Substitutions in a minibinder against 2-amino-4-hydroxy-6-hydroxymethyldihydropteridine pyrophosphokinase

Target sequence: MIQRVYVALGSNLAEPREQIQAALDAFERLPETRLVAVSPLYISDPLGPADQPRFVNGVAALDTNLAPLDLLDALQAIELEQGRVRDLRWGPRTLDLDILLFGEQLLDLPRLKVPHYHMQARAFVLYPLADLAPDLRLPDGRHLPELLAACPFEGIERLPGA

Starting binder sequence: MSREERQFEAAFEIFKDIYDQYRERRRRGYRGSADDFLRMFSRQEFRQARYTIERYFRRNGYRGNPREARYYERAMRELIYQ

This is the structural model for those sequences.
């Protein structure tokens, strides 16, 4: 029961590329899970005032036998270990790992919504996802090329050699 | 409309959609934490929206946007300060 999963990675820590690489290394240690591919990374302007830190974003493709909530728990453990400044919870510096898609499943659970909520409005999700799966059809019937056409590549740039 | 006002309105729209979804889940029986709920959304966008809204109110006060200010205060009590 191996399923293809796409996980969004985002970081605005002082060295966000290194933080993302540490998360990818942690993916290699997940049980019943294999890291299949990693997108190029992107850097985006913040929504709102420009004095906020910029985020670096990417998407990873995984093949996993974990149940969705077990994968969620594992990803949250990685976030807690590597990304969050405890005394500034929800502060400007974070590591975020979000399940975008889990095979062909439609999930609306208390702790997990798949496809990820509002992913269609997020260039920093859609463009790296399209690098891995350019013709993807989501389990709810939406088609990635159509989502990209409706989500301009503005305020965001692809980083070299990720 | 000024750039600051456009940024506020865009951020408030994002914030309102997230809180409206939280309220809807609560109406459907959601009893989990607000933190677990917020992890289901773009936390990057939530933080940026929050920063933008709060900066706007610090600079301009509430008088021009009293309904938005009351809505935001109520929402933040439920989402963050619970």
């Amino acid at each position: 029961m191996i399923q293809r999963v796409y996980v969004a990675l985002g970081s605005n820590l002082a060295e966000p590329r290194e933080q993302i690489q540490a998360a990818l290394d942690a993916f290699e240690r997940l049980p019943e899970t294999r890291l299949v591919a990693v997108s190029p990374l992107y850097i985006s302007d913040p929504l709102g005032p420009a004095d906020q830190p910029r985020f670096v974003n990417g998407v990873a493709a995984l093949d996993t036998n974990l149940a969705p909530l077990d994968l969620l728990d594992a990803l949250q453990a990685i976030e807690l270990e590597q990304g969050r400044v405890r005394d500034l919870r929800w502060g400007p510096r974070t590591l975020d790992l979000d399940i975008l898609l889990f095979g062909e499943q439609l999930l609306d659970l208390p702790r997990l919504k798949v496809p990820h909520y509002h992913m269609q409005a997020r260039a920093f999700v859609l463009y790296p996802l399209a690098d891995l799966a350019p013709d993807l059809r989501l389990p709810d019937g939406r088609h990635l090329p159509e989502l990209l056409a409706a989500c301009p590549f503005e305020g965001i740039e692809r980083l070299p050699g990720a | 409309m000024s750039r600051e006002e456009r940024q506020f309105e865009a951020a408030f729209e994002i914030f309102k959609d997230i809180y409206d979804q939280y309220r809807e889940r609560r109406r459907r029986g959601y009893r989990g934490s607000a933190d677990d709920f917020l992890r289901m959304f773009s936390r990057q966008e939530f933080r940026q929206a929050r920063y933008t809204i709060e900066r706007y109110f610090r600079r301009n006060g509430y008088r021009g946007n009293p309904r938005e200010a009351r809505y935001y205060e109520r929402a933040m009590r439920e989402l963050i300060y619970q």

Nothing here has been tested at the bench: all structures and effects on binding are model predictions.

Step 1. Q21L replaces a helix 1 glutamine that hydrogen-bonds to target Tyr117, and D35E lengthens a helix 2 aspartate that engages target Arg89 and Trp90. The pair is predicted to help binding and gives the new working design. Glu35 has no lasting partner, but Leu21 lies against target Tyr117, which also gains contact with binder Met40 and a hydrogen bond from binder Arg25. Better enclosure of this aromatic ring may explain the gain.

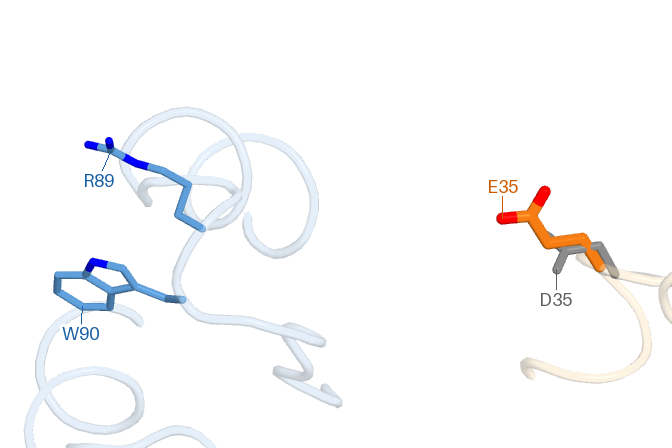
D35E near target Arg89 and Trp90, with the old side chain gray, the new one orange and target residues blue. These views use one predicted model apiece and draw its polar contacts as dashes; the text follows the consensus of the predictions, so the two can differ.

Step 2. Y30D changes a loop residue resting on target Pro110, and R47S removes a helix 3 salt bridge to target Asp96. Together they push predicted binding upward, and both are carried forward. Asp30 still meets Pro110, Ser47 only grazes the target, and binder Asp17 and Glu45 form hydrogen bonds to target His118. These bonds may offset the lost salt bridge.

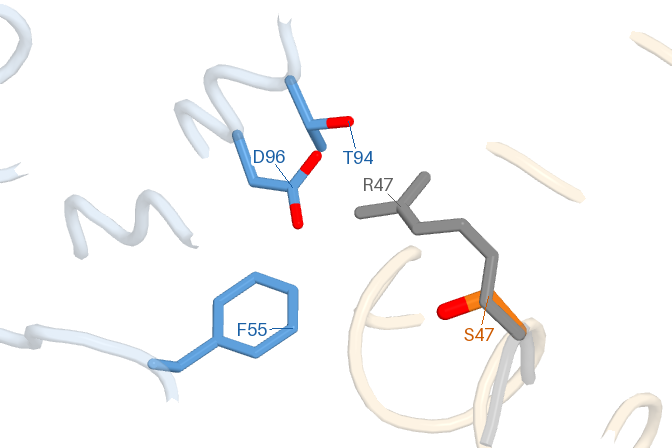
R47S with target Phe55, Thr94 and Asp96.

Step 3. R25L removes a helix 1 arginine that bonds to target Asp108, Tyr117 and the Leu109 backbone, while D30E lengthens the residue at target Pro110. Their computed effect is to reduce binding sharply, and neither is kept. Leu21's neighbor in the helix, Leu25, holds no steady contact. Glu30 pairs with target Lys113 but approaches the like-charged Asp108, so this acidic site probably suffers from both a lost partner and new repulsion.

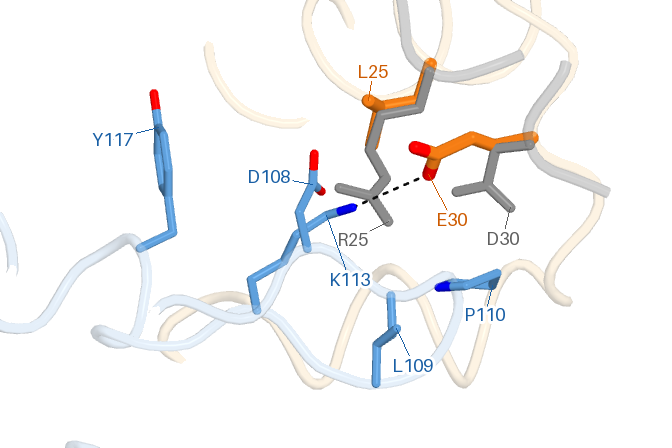
R25L and D30E with target Asp108, Leu109, Pro110, Lys113 and Tyr117.

Step 4. Q7R and D17E alter helix 1 residues that hydrogen-bond to the target's Gly48 backbone and His118, respectively. F41R and S42I alter loop residues, the first lying against target Tyr117 and His118, the second skimming the surface. The variant is predicted to engage the target far less strongly than the working design and is dropped. It cannot be placed reliably, so there are no new contacts to interpret.

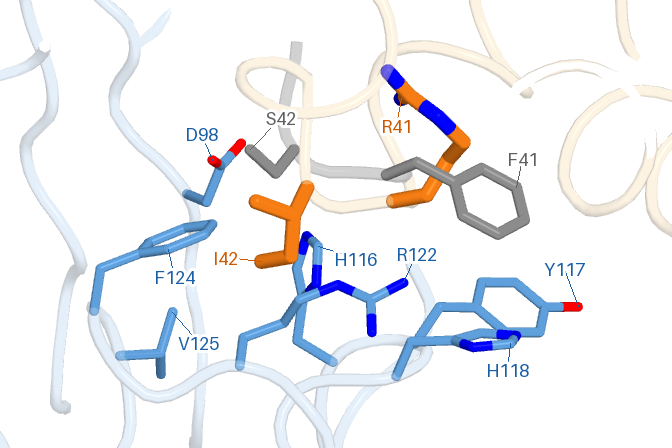
F41R and S42I with target His116, Tyr117, His118 and Phe124.

Step 5. Here Q7I and R55K are examined. Binder Gln7 hydrogen-bonds to the target's Gly48 backbone, and binder Arg55, in helix 3, meets target Pro49 and Asp51. Predicted binding is greatly diminished, and the pair is discarded. Ile7 touches Gly48 without the hydrogen bond, while Lys55 retains the arginine's partners. Such modest changes do not explain the size of the drop.

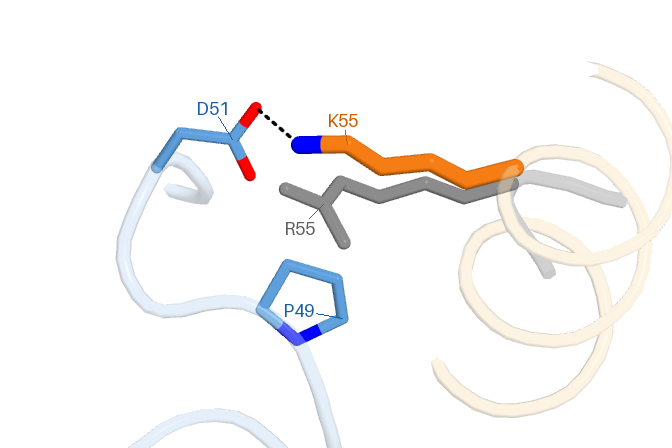
R55K with target Pro49 and Asp51.

Step 6. Q48F and T52Y put aromatic rings in helix 3, replacing residues that fit along the target loop around Leu47 and hydrogen-bond to its backbone. After these substitutions, the binder is expected to bind much more loosely, and neither is retained. Phe48 reaches target Phe55 but cannot form the hydrogen bond, Tyr52 leaves target Gly48 and Pro49, and binder Gln7 loses Gly48. The rings may be too bulky for this loop.

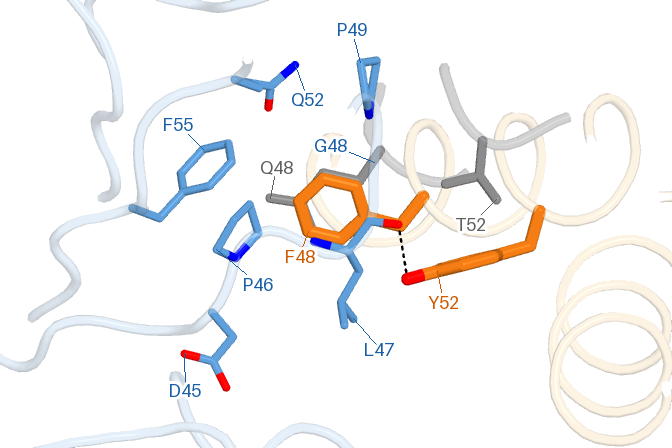
Q48F and T52Y with target Pro46, Leu47, Gly48, Pro49 and Phe55.

Step 7. L21F enlarges the residue against target Tyr117, and R39K changes a helix 2 arginine lightly touching target Gln76, Glu79 and Asp98. The combination is predicted to hurt binding severely and is set aside. Phe21 adds contact with target Lys113, and Lys39 pairs with Glu79, but Tyr117 loses its hydrogen bond to binder Arg25 and its contact with binder Met40. The larger ring may displace these neighbors.

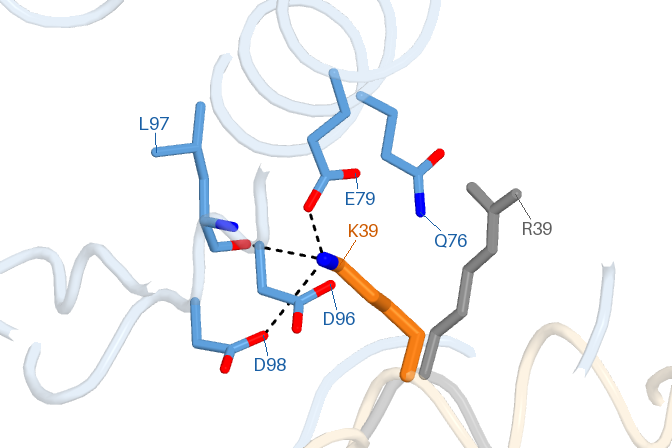
R39K with target Gln76, Glu79 and Asp98.

Step 8. Q7W replaces the glutamine at target Gly48 and Pro49, and F41V shrinks the residue at target Tyr117 and His118. F15L and I18Y change helix 1 residues with no steady contact and a faint one to His118, respectively. The set moves predicted binding upward and becomes the working design. Trp7 covers Gly48 and Pro49, Val41 retains Tyr117, and Leu15 stays off the interface. Tyr18 lies against His118 and hydrogen-bonds to target Arg122, while binder Asp36 gains a salt bridge to target Arg111. The small valine may make room for the tyrosine, although no substitution is isolated.

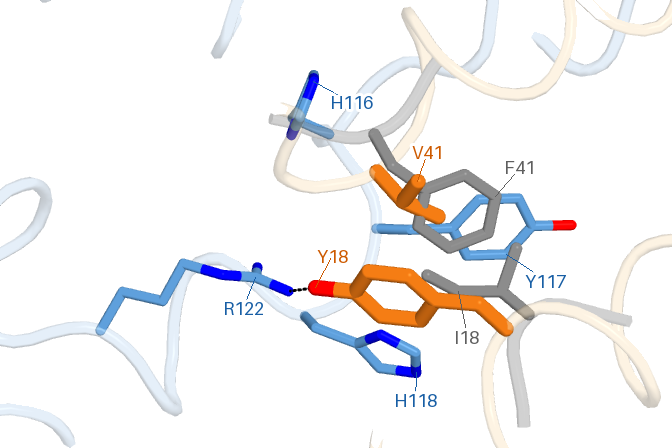
F41V and I18Y with target Tyr117, His118 and Arg122.

Step 9. D30F changes the contact with target Pro110, and R39E reverses a charge now paired with target Glu79. S42Y enlarges a lightly engaged serine, and Q44F replaces a helix 3 glutamine that meets target Phe55 and Phe124 and hydrogen-bonds to Asn57. Their modelled effect is a steep reduction in binding, so none is kept. Tyr42 and Phe44 make broad contacts, Glu39 turns to target Arg93, and Phe30 nearly leaves Pro110. The binder shifts, and its Ile14 loses target Leu47, suggesting that the added bulk is accommodated at the expense of the wider fit.

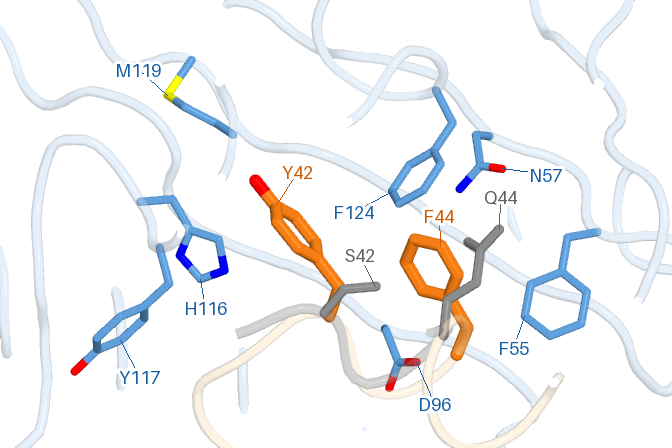
Q44F and S42Y with target Phe55, Asn57, His116, Met119 and Phe124.

Step 10. Q44R puts a charge at the site by target Phe55, Asn57 and Phe124, and I80E changes a helix 4 residue with no regular target partner. This variant is predicted to engage the target much less strongly than the working design, which stands. Arg44 keeps the glutamine's partners and adds target Ser44, while Glu80 remains unengaged. Binder Arg43 loses target Asp96, and binder Met40 loses a backbone hydrogen bond to target Tyr117. Adjacent arginines may crowd the site, though an effect on the binder's fold is also possible.

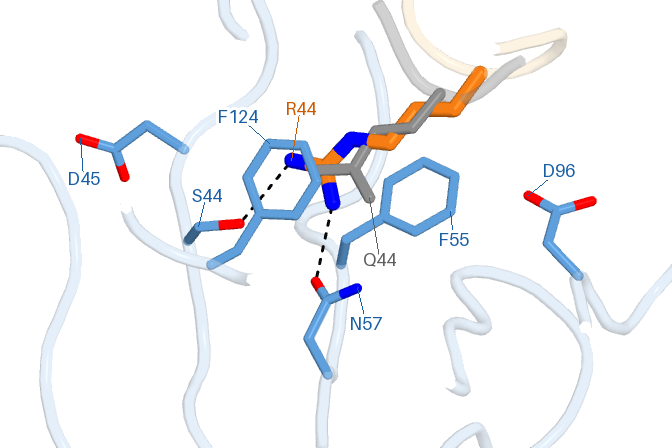
Q44R with target Ser44, Phe55, Asn57, Asp96 and Phe124.

Step 11. This step examines D30E at target Pro110 with helix 3 substitutions E45D at target Arg122, Q48K at the Leu47 backbone and R55K at Pro49. Computed binding is greatly diminished, and the set is dropped. Glu30 disengages, Asp45 keeps the salt bridge, Lys55 pairs with target Asp51, and Lys48 bonds instead to target Ser44 and the Asp45 backbone. Binder Ile14 loses Leu47, and binder Tyr51 and Thr52 lose Pro49. The new polar contacts apparently cannot replace a close fit to this loop.

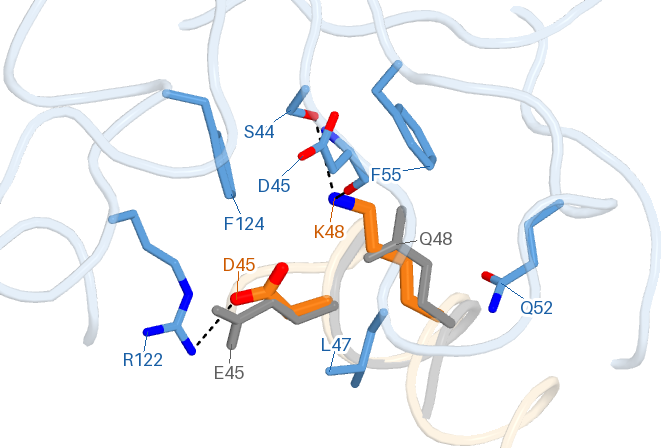
Q48K and E45D with target Ser44, Asp45, Leu47 and Arg122.

Step 12. L21V shortens the residue against target Tyr117, and R50Y replaces a helix 3 arginine without a steady partner. The binder is then expected to bind more loosely, and the pair is not adopted. Val21 still touches Tyr117, Tyr50 brushes target Trp90, and binder Glu45 fits less closely against target Arg122. Valine may cover the ring less well than leucine, but the contacts give no clear cause.

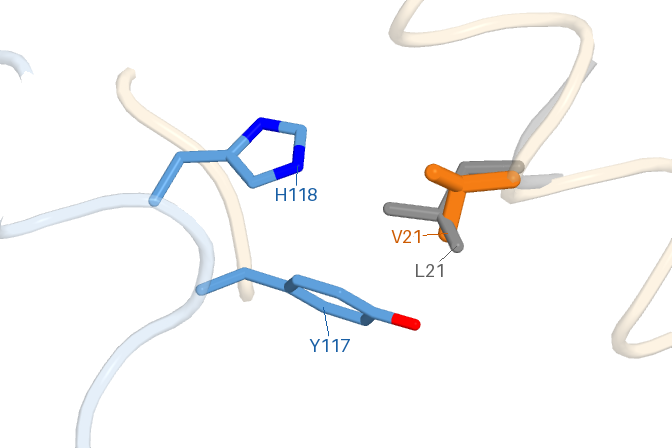
L21V with target Tyr117 and His118.

Step 13. W7Q restores glutamine at target Gly48 and Pro49, D30W enlarges the residue at Pro110, V41E places an acid by Tyr117, and I80V changes a noncontacting residue. The set is predicted to hurt binding badly and is discarded. Gln7 and Trp30 form hydrogen bonds to the target backbone, and Glu41 still touches Tyr117. However, binder Ile14, Tyr18 and Leu21 lose target Leu47, His118 and Tyr117, respectively. A charge in this largely nonpolar cluster may loosen helix 1.

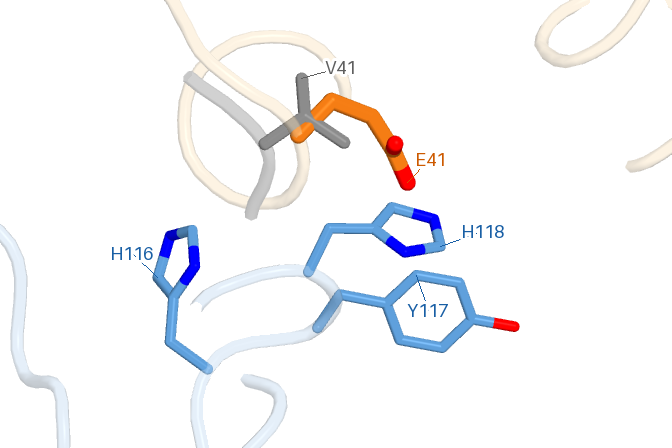
V41E with target His116, Tyr117 and His118.

Step 14. L21N and V41F change residues against target Tyr117, D30W changes the Pro110 contact, and S47R replaces a serine just reaching target Phe55 and Arg93. Together they push predicted binding far downward, and none is retained. Asn21 hydrogen-bonds to Tyr117, Phe41 reaches target His118, Trp30 bonds to the Pro110 backbone, and Arg47 regains target Asp96. Binder Arg25 loses Tyr117 and the target's Leu109 backbone, a loss that may outweigh these gains.

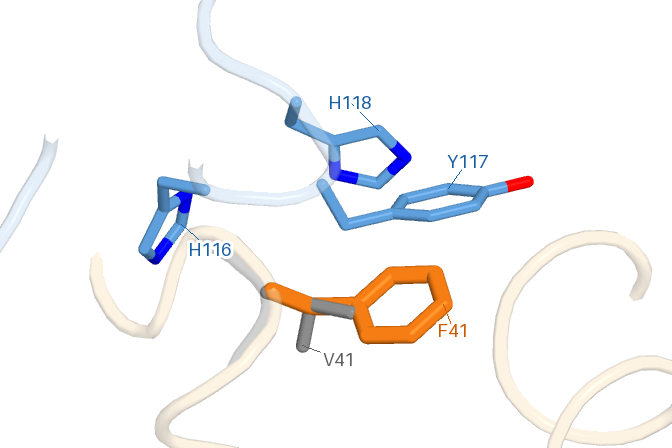
V41F with target His116, Tyr117 and His118.

Step 15. M40L changes a helix 2 methionine lying along target Pro110 to Lys113 and against Tyr117, and E45Q neutralizes the partner of target Arg122. The pair leaves predicted binding about as it was, and the working design is unchanged. Leu40 preserves the backbone hydrogen bonds to target His116 and Tyr117 and most side-chain contacts. Gln45 still rests against Arg122, while its salt bridge and that between binder Asp36 and target Arg111 disappear. Shape may matter more than charge here.

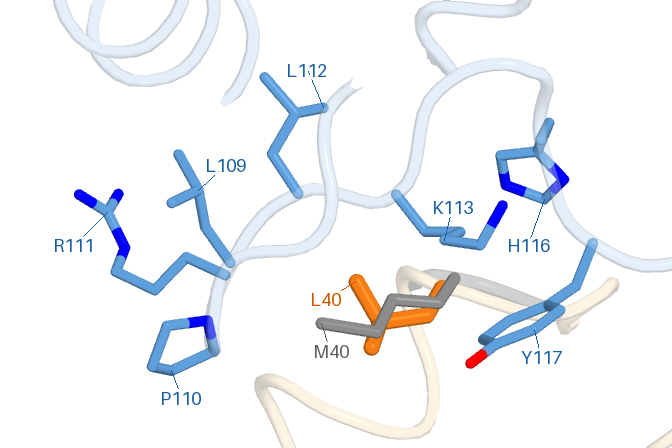
M40L with target Pro110, Arg111, Leu112, Lys113, His116 and Tyr117.

Step 16. V41Y enlarges the residue at target Tyr117, R55K changes the Pro49 contact, and Y62P and G64A alter a binder loop with no steady target contact. The variant is modelled as engaging the target far less strongly than the working design and is dropped. Tyr41 reaches target His118 and Lys55 pairs with target Asp51, but Tyr117 loses its hydrogen bond to binder Arg25 and its close fit with Arg25 and Met40. Crowding beside binder Tyr18 is plausible, as is strain in the altered loop.

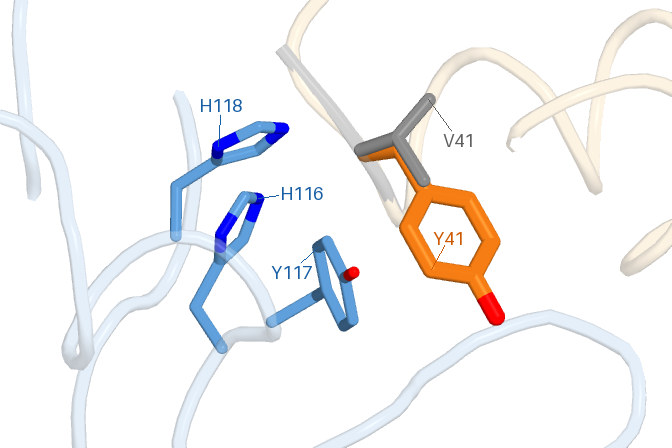
V41Y with target His116, Tyr117 and His118.

Step 17. Here W7Q and R55Y are examined, both changing residues that touch target Pro49, with the tryptophan also covering Gly48. Predicted binding is essentially unaffected, and the working design stands. Gln7 hydrogen-bonds to the Gly48 backbone, Tyr55 rests on Pro49, and binder Thr52 gains Gly48. The loop remains covered, which suggests that binder Trp7 is not essential.

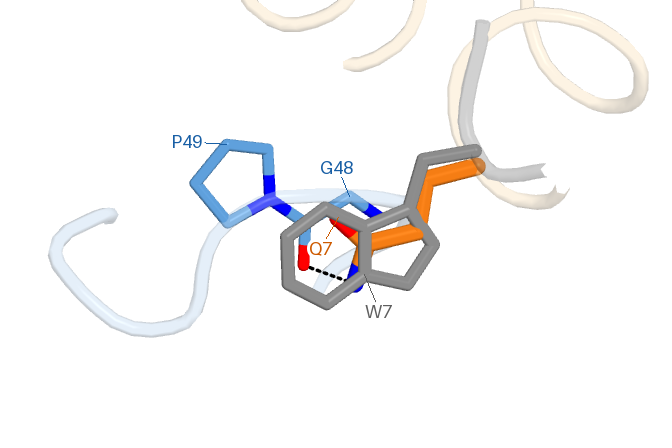
W7Q with target Gly48 and Pro49.

Step 18. Y18L removes the ring at target His118 and Arg122, Q44Y and Q48F replace the glutamines bonded to target Asn57 and the Leu47 backbone, and I80L changes a noncontacting residue. Afterward the binder is expected to bind far more loosely, and the set is discarded. No dependable complex emerges, so contacts cannot explain the result, although it agrees with the earlier aromatic variants at binder positions 44 and 48.

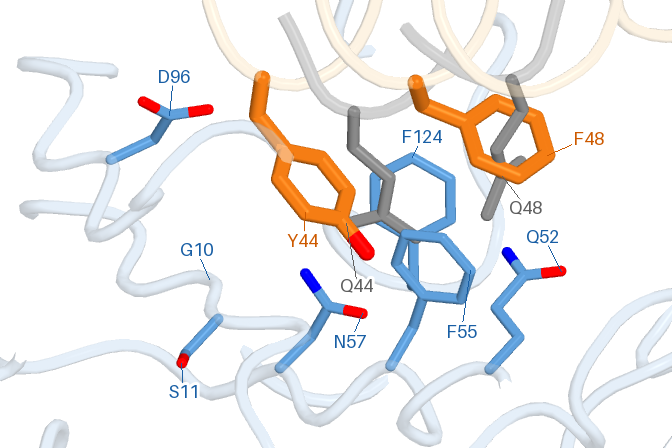
Q44Y and Q48F with target Gln52, Phe55, Asn57 and Phe124.

The best design overall is that of step 8, carrying Q7W, F15L, I18Y, Q21L, Y30D, D35E, F41V and R47S. It has a confidently modelled interface and is predicted to bind far better than the starting design.

Final binder sequence: MSREERWFEAAFEILKDYYDLYRERRRRGDRGSAEDFLRMVSRQEFSQARYTIERYFRRNGYRGNPREARYYERAMRELIYQ

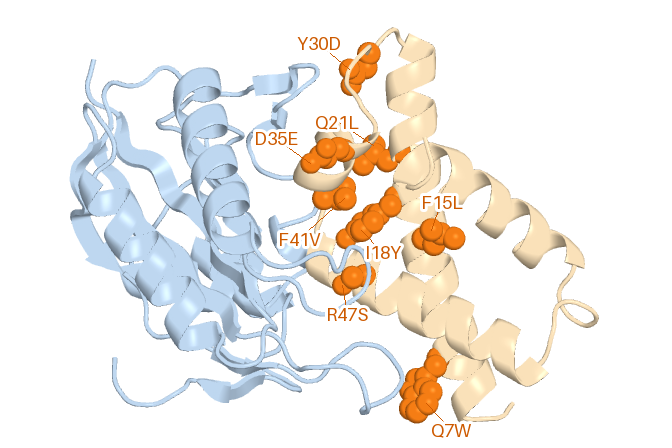
The final complex, with the target pale blue, the binder pale orange and side chains that differ from the start as orange spheres.

The predictions favor a binder that encloses target Tyr117 and His118. That calls for a medium nonpolar side chain at binder position 21, best leucine, with methionine or leucine at 40 and a small valine at 41 alongside Tyr18. Binder Arg25 ties this cluster to target Asp108 and the Leu109 backbone, and loss of its hydrogen bond to Tyr117 repeatedly accompanies large predicted drops.

Elsewhere, the favored design offers Arg39 and Arg43 to the acidic patch of target Glu79, Asp96 and Asp98. It keeps neutral, hydrogen-bonding glutamines at binder positions 44 and 48, facing target Asn57 and the Leu47 backbone. Binder Ile14, Tyr51 and Thr52 cover the target loop from Leu47 to Pro49, assisted by tryptophan or glutamine at 7 and arginine or tyrosine at 55. Salt bridges from binder positions 45 and 47 appear dispensable.

Because substitutions always come in groups, the cautions are inferences. The predictions disfavor aromatic or basic residues at binder positions 44 and 48, charge at 41 or a large ring there beside Tyr18, larger replacements for Asp30, and lysine at 55. More generally, they disfavor new contacts that come at the cost of the fit around target Tyr117 or Pro49.